# Designing a minibinder for aminoglycoside N(3)-acetyltransferase

The target is aminoglycoside N(3)-acetyltransferase from Magnetofaba australis.

Target sequence: MHSAMDRIQEAVPQITPTALISMMQELLGPDGTLLMPTFPFRGLQRDYAATLEAFDRRRTPCRVGLLPEVFRRLPGVMRSLHPTHPVAGWGARASALLEDHHKGLTFGAETSPFYRLTQCDGVTVGLGVREPFTLYYVPEELDPDVRAQVLEPEPRLITLKEKGAVIGEYPLRAFRVARDWPNLMRMQQMLHQRGVARYSQCGPLLAVRADARAYVAGCATLLRHGLKSFQAPT

Starting binder: MVVKEYTFRLPDGRKVRVKVYKEGGDNYYAKVYVSDDDDDDDDDDDDNLVAIIHFKKDQIPLVILRLLLKALLRRR

In silico complex, binder last:
């Protein structure tokens, strides 16, 4: 789930992050699962990875929103052990989706929550946001020619911790390119026009949903037809 | 009498209409309609009625948010 808490509070002034999370957990029920990206950086992944001393699953804060930062701290919520793209999760499938995320060389590898979400009936949703879903990275990693352009050629060793205790060092091939934001937004618009990403406006509040498998397939198709949402490596 | 009306689309393209009524005092209720048709011929069609929800006046924004989330998080 992707969110902008300030946009949600414009529509529902009394809503708190914990109340919103509780409402979603109730609606999902005992068989449901809720995931949120809890990325600890903004900007270019290579720059963050180059200066990163360690990632601590419990202590390293989320930098991509208030809602995911509150969510990862709640009882019963777990977080994947990935140094650049950790995902928080709650519910029936959370452990299976999040386990071993750090054991892939890249954040979108087959052991990732992002890839695993495309292998089941997973959905991706946004509330108060217009931006594309993080899942657009998956087809870039699956295409060998694109992967060679967007990832660093050599892995970095990253120290992983749990509550200050060192777990070990793990290899990571970081993304080395900046986004081409106009093309990324064009990709999202084309997926909307094809009915893959569906927007809904409820008063001032914008919502978006896509099936994870359909979204990744749509992104892959547009990429094969030459729509590149990334800049050339420098 | 309808006090407020909300219209939004589900991710699958279906139209949702929420009509809010004053019941008396601080008590309100909402009738929720869902239609597959993009035509506006479905005004107050009982065949499209899927729920009636009772609430207090200050809960209107929360009820609407919950209805949107229920649709957004729906399996399928």
């Amino acid at each position: 789930m992707h969110s902008a808490m300030d946009r949600i509070q414009e529509a529902v002034p009394q809503i708190t992050p914990t109340a919103l999370i509780s409402m979603m957990q109730e609606l999902l029920g005992p068989d449901g699962t809720l995931l949120m990206p809890t990325f600890p950086f903004r900007g270019l992944q290579r720059d963050y990875a180059a200066t990163l001393e360690a990632f601590d699953r419990r202590r390293t804060p989320c930098r991509v929103g208030l809602l995911p930062e509150v969510f990862r701290r709640l009882p019963g919520v777990m977080r994947s052990l990935h140094p650049t793209h950790p995902v928080a999760g709650w519910g029936a499938r959370a452990s299976a989706l999040l386990e071993d995320h750090h054991k892939g060389l890249t954040f979108g590898a087959e052991t990732s929550p992002f890839y695993r979400l495309t292998q089941c009936d997973g959905v991706t949703v946004g509330l108060g946001v217009r931006e594309p879903f993080t899942l657009y990275y998956v087809p870039e990693e699956l295409d060998p020619d694109v992967r060679a352009q967007v990832l660093e050629p050599e892995p970095r060793l990253i120290t992983l911790k749990e509550k200050g205790a060192v777990i070990g060092e793990y290899p990571l091939r970081a993304f080395r390119v900046a986004r081409d934001w106009p093309n990324l937004m064009r990709m999202q618009q084309m997926l909307h026009q094809r009915g893959v990403a569906r927007y809904s406006q409820c008063g001032p509040l914008l919502a978006v949903r896509a099936d994870a498998r359909a979204y990744v397939a749509g992104c892959a198709t547009l990429l094969r037809h030459g729509l590149k949402s990334f800049q050339a490596p420098t | 009498m309808v006090v407020k009306e909300y219209t939004f689309r589900l991710p699958d393209g279906r139209k949702v209409r929420v009509k809010v009524y004053k019941e008396g005092g601080d008590n309100y209720y909402a009738k929720v309609y869902v239609s597959d048709d993009d035509d506006d011929d479905d005004d107050d069609d009982d065949d499209n009625l899927v729920a009636i929800i009772h609430f207090k006046k200050d809960q209107i924004p929360l009820v609407i948010l919950r209805l949107l989330l229920k649709a957004l998080l729906r399996r399928r």

All structures and binding outcomes here are computed predictions rather than measurements.

## The binder's helix and first strand

Problem: Against the starting binder, our first reference, is D58->N/I64->K/L65->M a predicted upgrade or downgrade?

Solution: A large downgrade, with no reliable bound structure. In the reference, helix residue L65 nestles against target V12, I15 and M23. Reshaping that hydrophobic contact while adding a charge next door may be too disruptive.

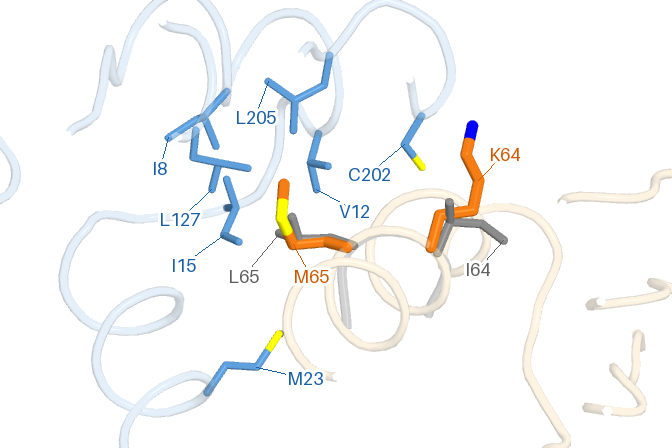
L65->M and I64->K near target V12, I15, M23 and C202, with old side chains gray, new ones orange and target residues blue. The close-ups each come from a single predicted structure, whose polar contacts are dashed; the text counts only contacts that most of the models share.

Problem: Is predicted binding preserved with F8->H/R66->W/L69->V?

Solution: No, it's reduced. Strand position 8 lets go of target C202, tryptophan cannot keep R66's salt bridge to target E26, and the shorter V69 touches target L27 instead of M24. New contacts from binder I60 to target A11 and V12 apparently fail to compensate.

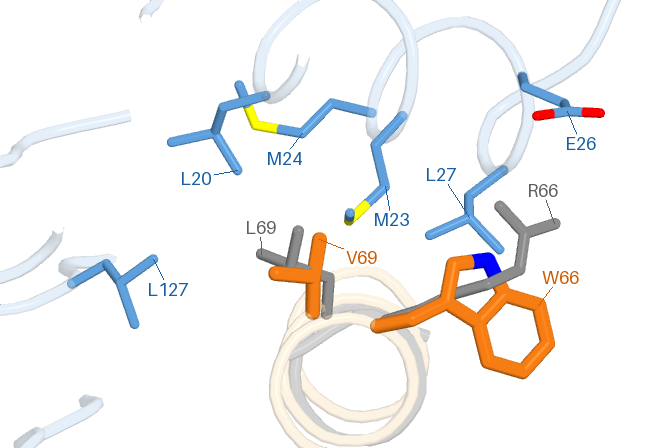
L69->V and R66->W near target M23, M24, E26 and L27.

Problem: True or false: F8->Y/D12->Q/R75->D would boost predicted affinity.

Solution: False; it goes down. Y8 still meets target C202, but position 75, past the helix, loses its hydrogen bond to the backbone of target D31. The helix also gives up some hydrophobic packing.

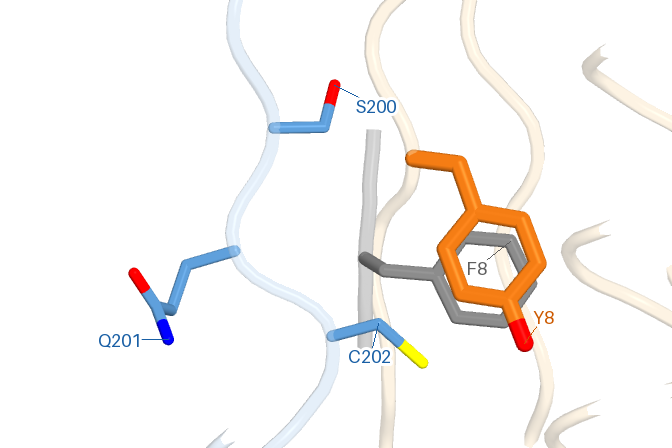
F8->Y beside target S200, Q201 and C202.

Problem: For modelled binding, is I64->W/L69->M/L73->F an upgrade or a downgrade?

Solution: A steep downgrade, with no dependable placement. The reference's L69 and L73 lie against the target helix around M24, and three larger side chains together may crowd the interface.

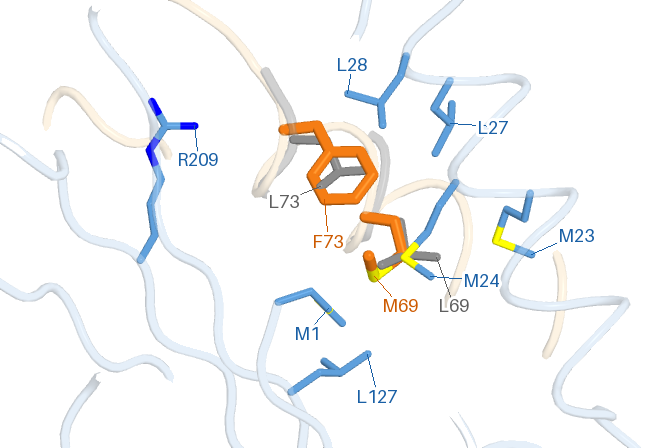
L73->F and L69->M near target M23, M24, L27 and L28.

Problem: Does predicted binding survive R9->A/R14->K/L73->F?

Solution: It survives and improves greatly, making this design the reference. A9 rests against target R198 and forms a backbone hydrogen bond to target S200, while second-strand K14 only grazes target R198. Removing R9's positive charge may ease the approach to that arginine. F73 keeps leucine's partners, target M24, L27 and L28, with a larger hydrophobic surface. No single change can claim the gain.

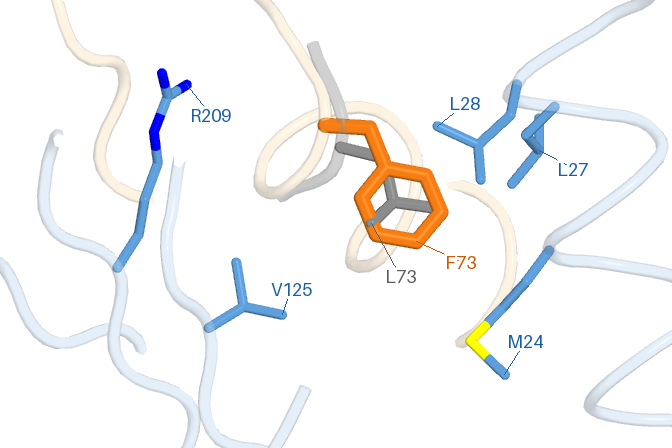
L73->F among target M24, L27, L28 and V125.

## Along the helix and its ends

Problem: True or false: Y21->F/D58->P/Q59->M would raise computed affinity.

Solution: False; it falls sharply, and the binder's position becomes uncertain. Of the original three, only D58, at the helix's start, contacts the target steadily, through a backbone hydrogen bond to target Q14. Proline might disturb that geometry.

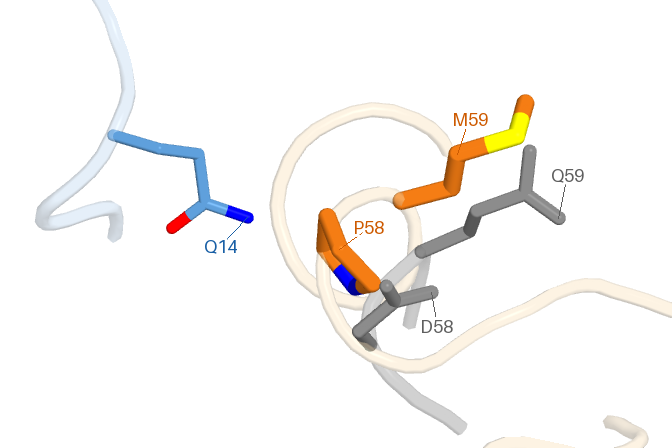
D58->P and Q59->M near target Q14.

Problem: Is L10->Q/L65->Y/R74->V an upgrade or a downgrade for predicted binding?

Solution: A major downgrade, with no convincing complex. The reference's L10 and R74 bond to target R198 and R209 through backbone atoms, which substitutions could retain. Fitting a bulky, hydroxyl-bearing tyrosine against target V12 and I15 may be harder.

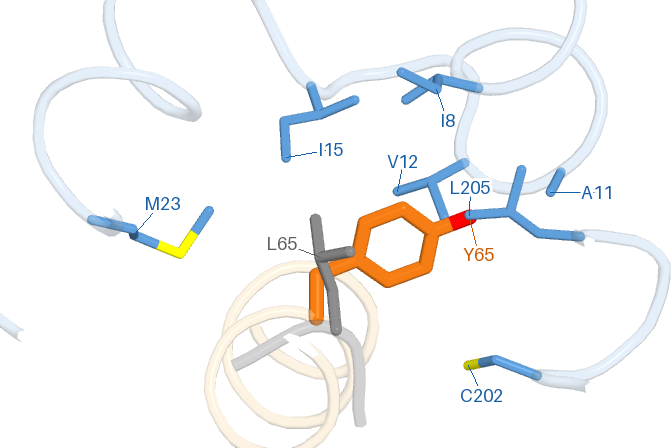
L65->Y near target V12, I15 and M23.

Problem: Is modelled binding maintained with L69->A/A71->F/R74->K?

Solution: No, it's greatly reduced, and no trustworthy arrangement emerges. Alanine probably cannot fill L69's place against target M23, M24 and L27, while F71 adds bulk near target R209.

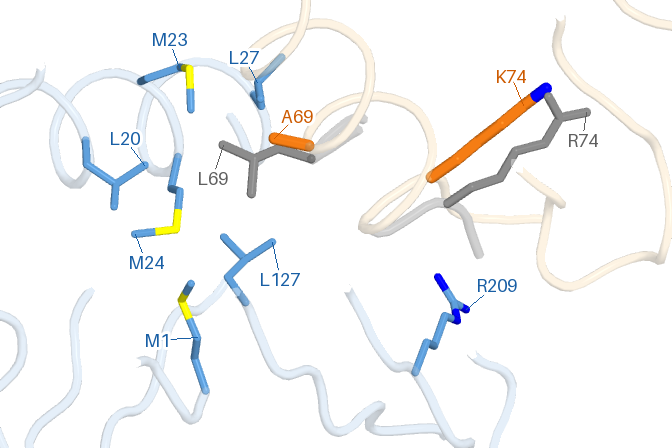
L69->A and R74->K near target M23, M24, L27 and R209.

Problem: True or false: P61->I/L62->M/F73->H would strengthen predicted binding.

Solution: False; it weakens severely, leaving the complex unresolved. Both helix ends change: P61 and L62 normally cover target V12, and polar histidine seems a poor match for target M24, L27 and L28.

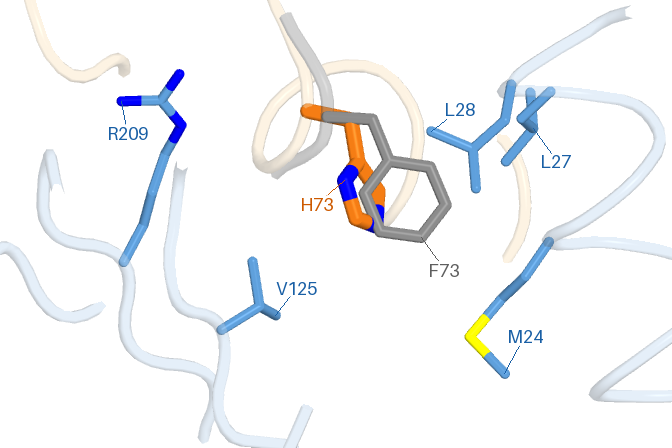
F73->H among target M24, L27 and L28.

## The first strand and the loops

Problem: For expected binding, is A9->S/L10->Y/F73->V a step up or down?

Solution: A step down. The strand loses its backbone hydrogen bonds to target S200 and R198, and the small V73 retains only target L28. Either loss could matter.

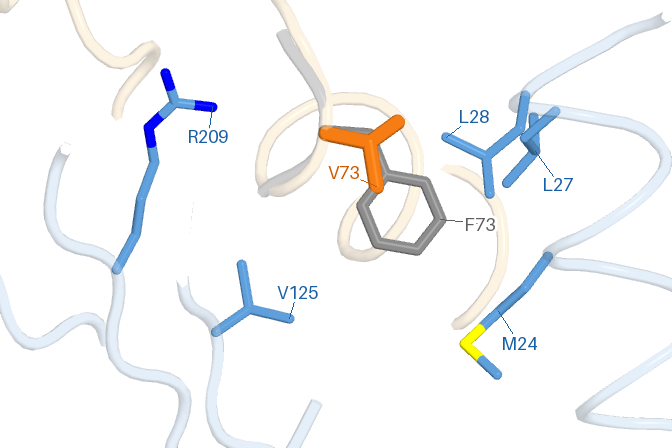
F73->V near target M24, L27 and L28.

Problem: Does predicted binding hold with F8->K/D37->E/R75->Y?

Solution: No, it drops heavily, without a credible docking position. Lysine puts a charge where F8's ring lies against target S200 and C202. The loop changes may also disturb D37's salt bridge to target R198 and R75's contact with target D121.

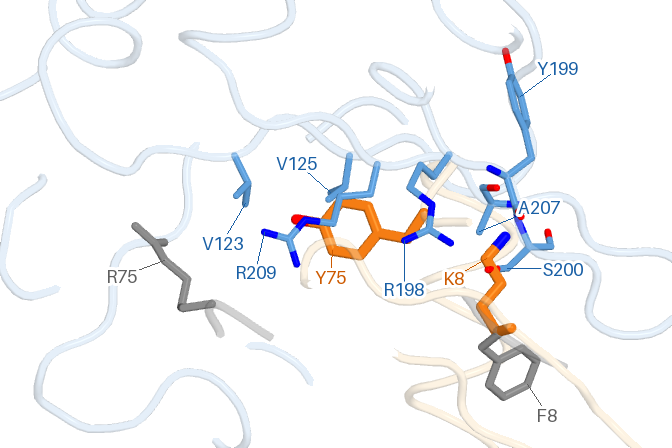
R75->Y and F8->K, overlaid on the reference's pose, near target V123, S200 and R209.

Problem: True or false: V2->P/A9->V/D37->E would boost modelled affinity.

Solution: False; it declines. V9 keeps the backbone bond to target S200 but no longer leans on target R198. E37 loses the salt bridge to that arginine despite keeping its charge, suggesting that length matters. Binder position 2 stays off the interface.

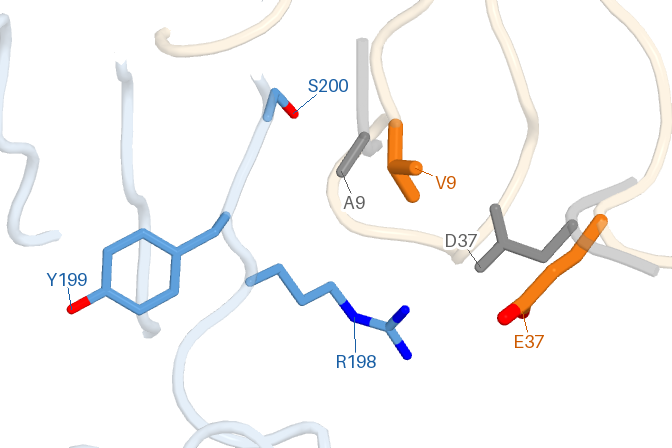
A9->V and D37->E near target R198, Y199 and S200.

## The helix's contact face

Problem: Is F8->Y/F73->Y/R75->Q a predicted upgrade or downgrade?

Solution: A large downgrade, with no settled binding mode. Both rings gain a hydroxyl, which may be costly to bury, especially at position 73 beside target M24 and L28. The loss of R75 could also contribute.

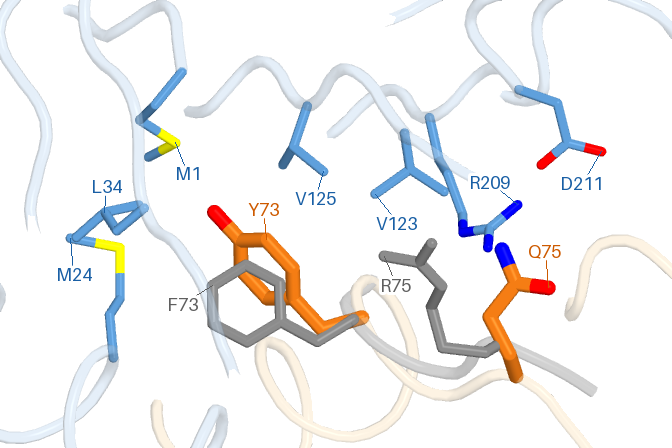
F73->Y and R75->Q near target M24, V123, V125 and R209.

Problem: Is computed binding preserved with L65->M/L68->I/L69->Y?

Solution: No, it's far weaker, and the binder cannot be placed reliably. These central leucines reach target V12 and I15, strand residue A207, and the helix around M24. Their replacements remain largely hydrophobic, so shape probably matters too.

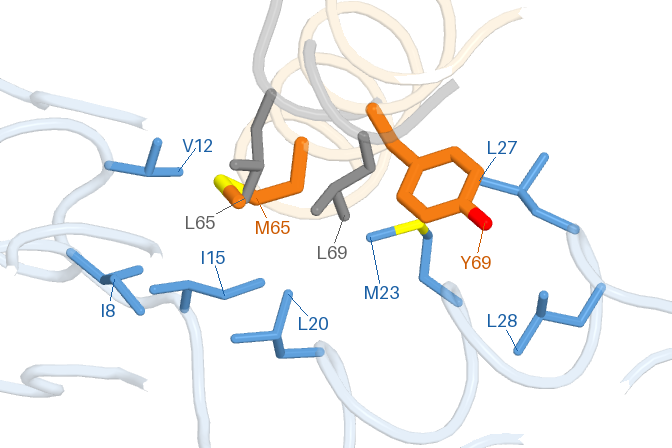
L65->M and L69->Y near target V12, I15, M23 and L27.

Problem: True or false: V16->M/P61->K/R74->A would increase predicted affinity.

Solution: True; it rises, and this design becomes the reference. K61 still touches target V12, and A74 keeps the backbone bond to target R209, which evidently needs no arginine on the binder. Second-strand M16 makes no lasting contact, and F73 loses target L27. The contacts don't explain the gain.

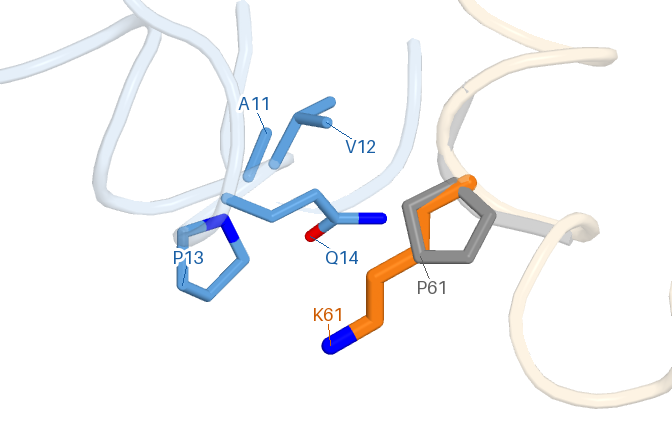
P61->K beside target A11, V12, P13 and Q14.

Problem: For predicted binding, is T7->S/D58->P/L69->I an upgrade or a downgrade?

Solution: Neither; a sideways move, so the reference stays. I69 trades target M23 for L127, retaining hydrophobic packing, and position 7 remains peripheral. Proline at 58 is tolerated here, so it may not explain the earlier drop.

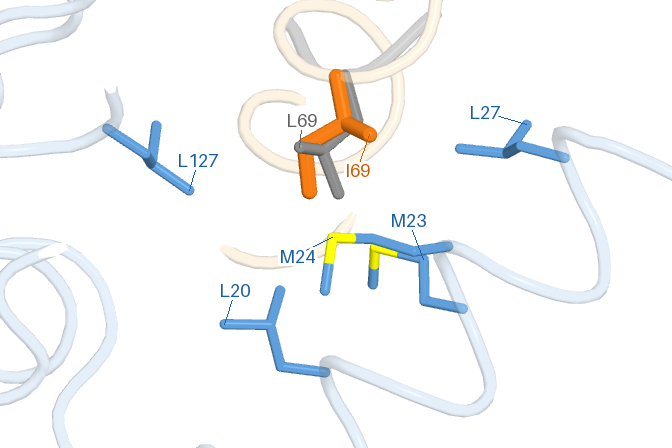
L69->I among target M23, M24, L27 and L127.

Problem: Is modelled binding retained with D26->E/L62->I/R75->S?

Solution: Yes, essentially, and the reference is unchanged. I62 releases target Q14 but keeps V12, as suits another hydrophobic side chain. Binder loop positions 26 and 75 have no stable target partner before or after.

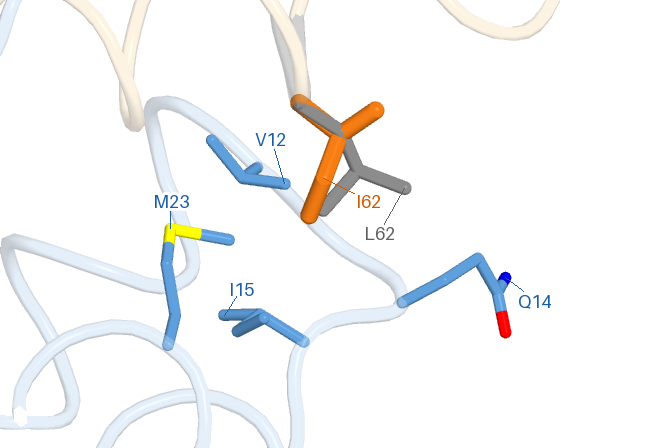
L62->I near target V12, Q14 and I15.

## The whole interface

The best design carries R9->A/R14->K/V16->M/P61->K/L73->F/R74->A. It is predicted to bind far better than the start, with a confidently modelled interface.

Final binder: MVVKEYTFALPDGKKMRVKVYKEGGDNYYAKVYVSDDDDDDDDDDDDNLVAIIHFKKDQIKLVILRLLLKALFARR

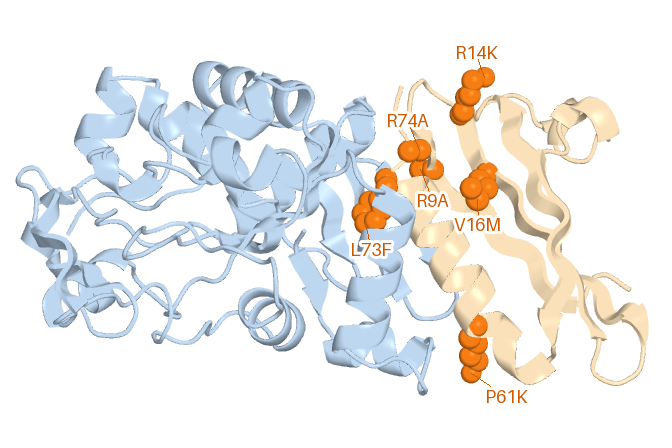
The final complex, with the target pale blue, the binder pale orange and side chains that differ from the start as orange spheres.

The predictions favor a closely fitted hydrophobic helix face: L62 and L65 against target V12, L68 and L72 against target A207, and L69 and F73 against target M24. Isoleucine is tolerated at 62 and 69. On the strand, they favor F8 against target C202 and a small A9, with backbone hydrogen bonds to target S200 and R198. Binder D37, R66 and R76 add salt bridges to target R198, E26 and D211, respectively, while alanine suffices at 74.

Because changes come in groups, the warnings are inferences. The predictions disfavor polar groups at binder positions 8 and 73, smaller side chains at 69 and 73, extra bulk in the middle of the helix, and replacing L65, D37 or R66.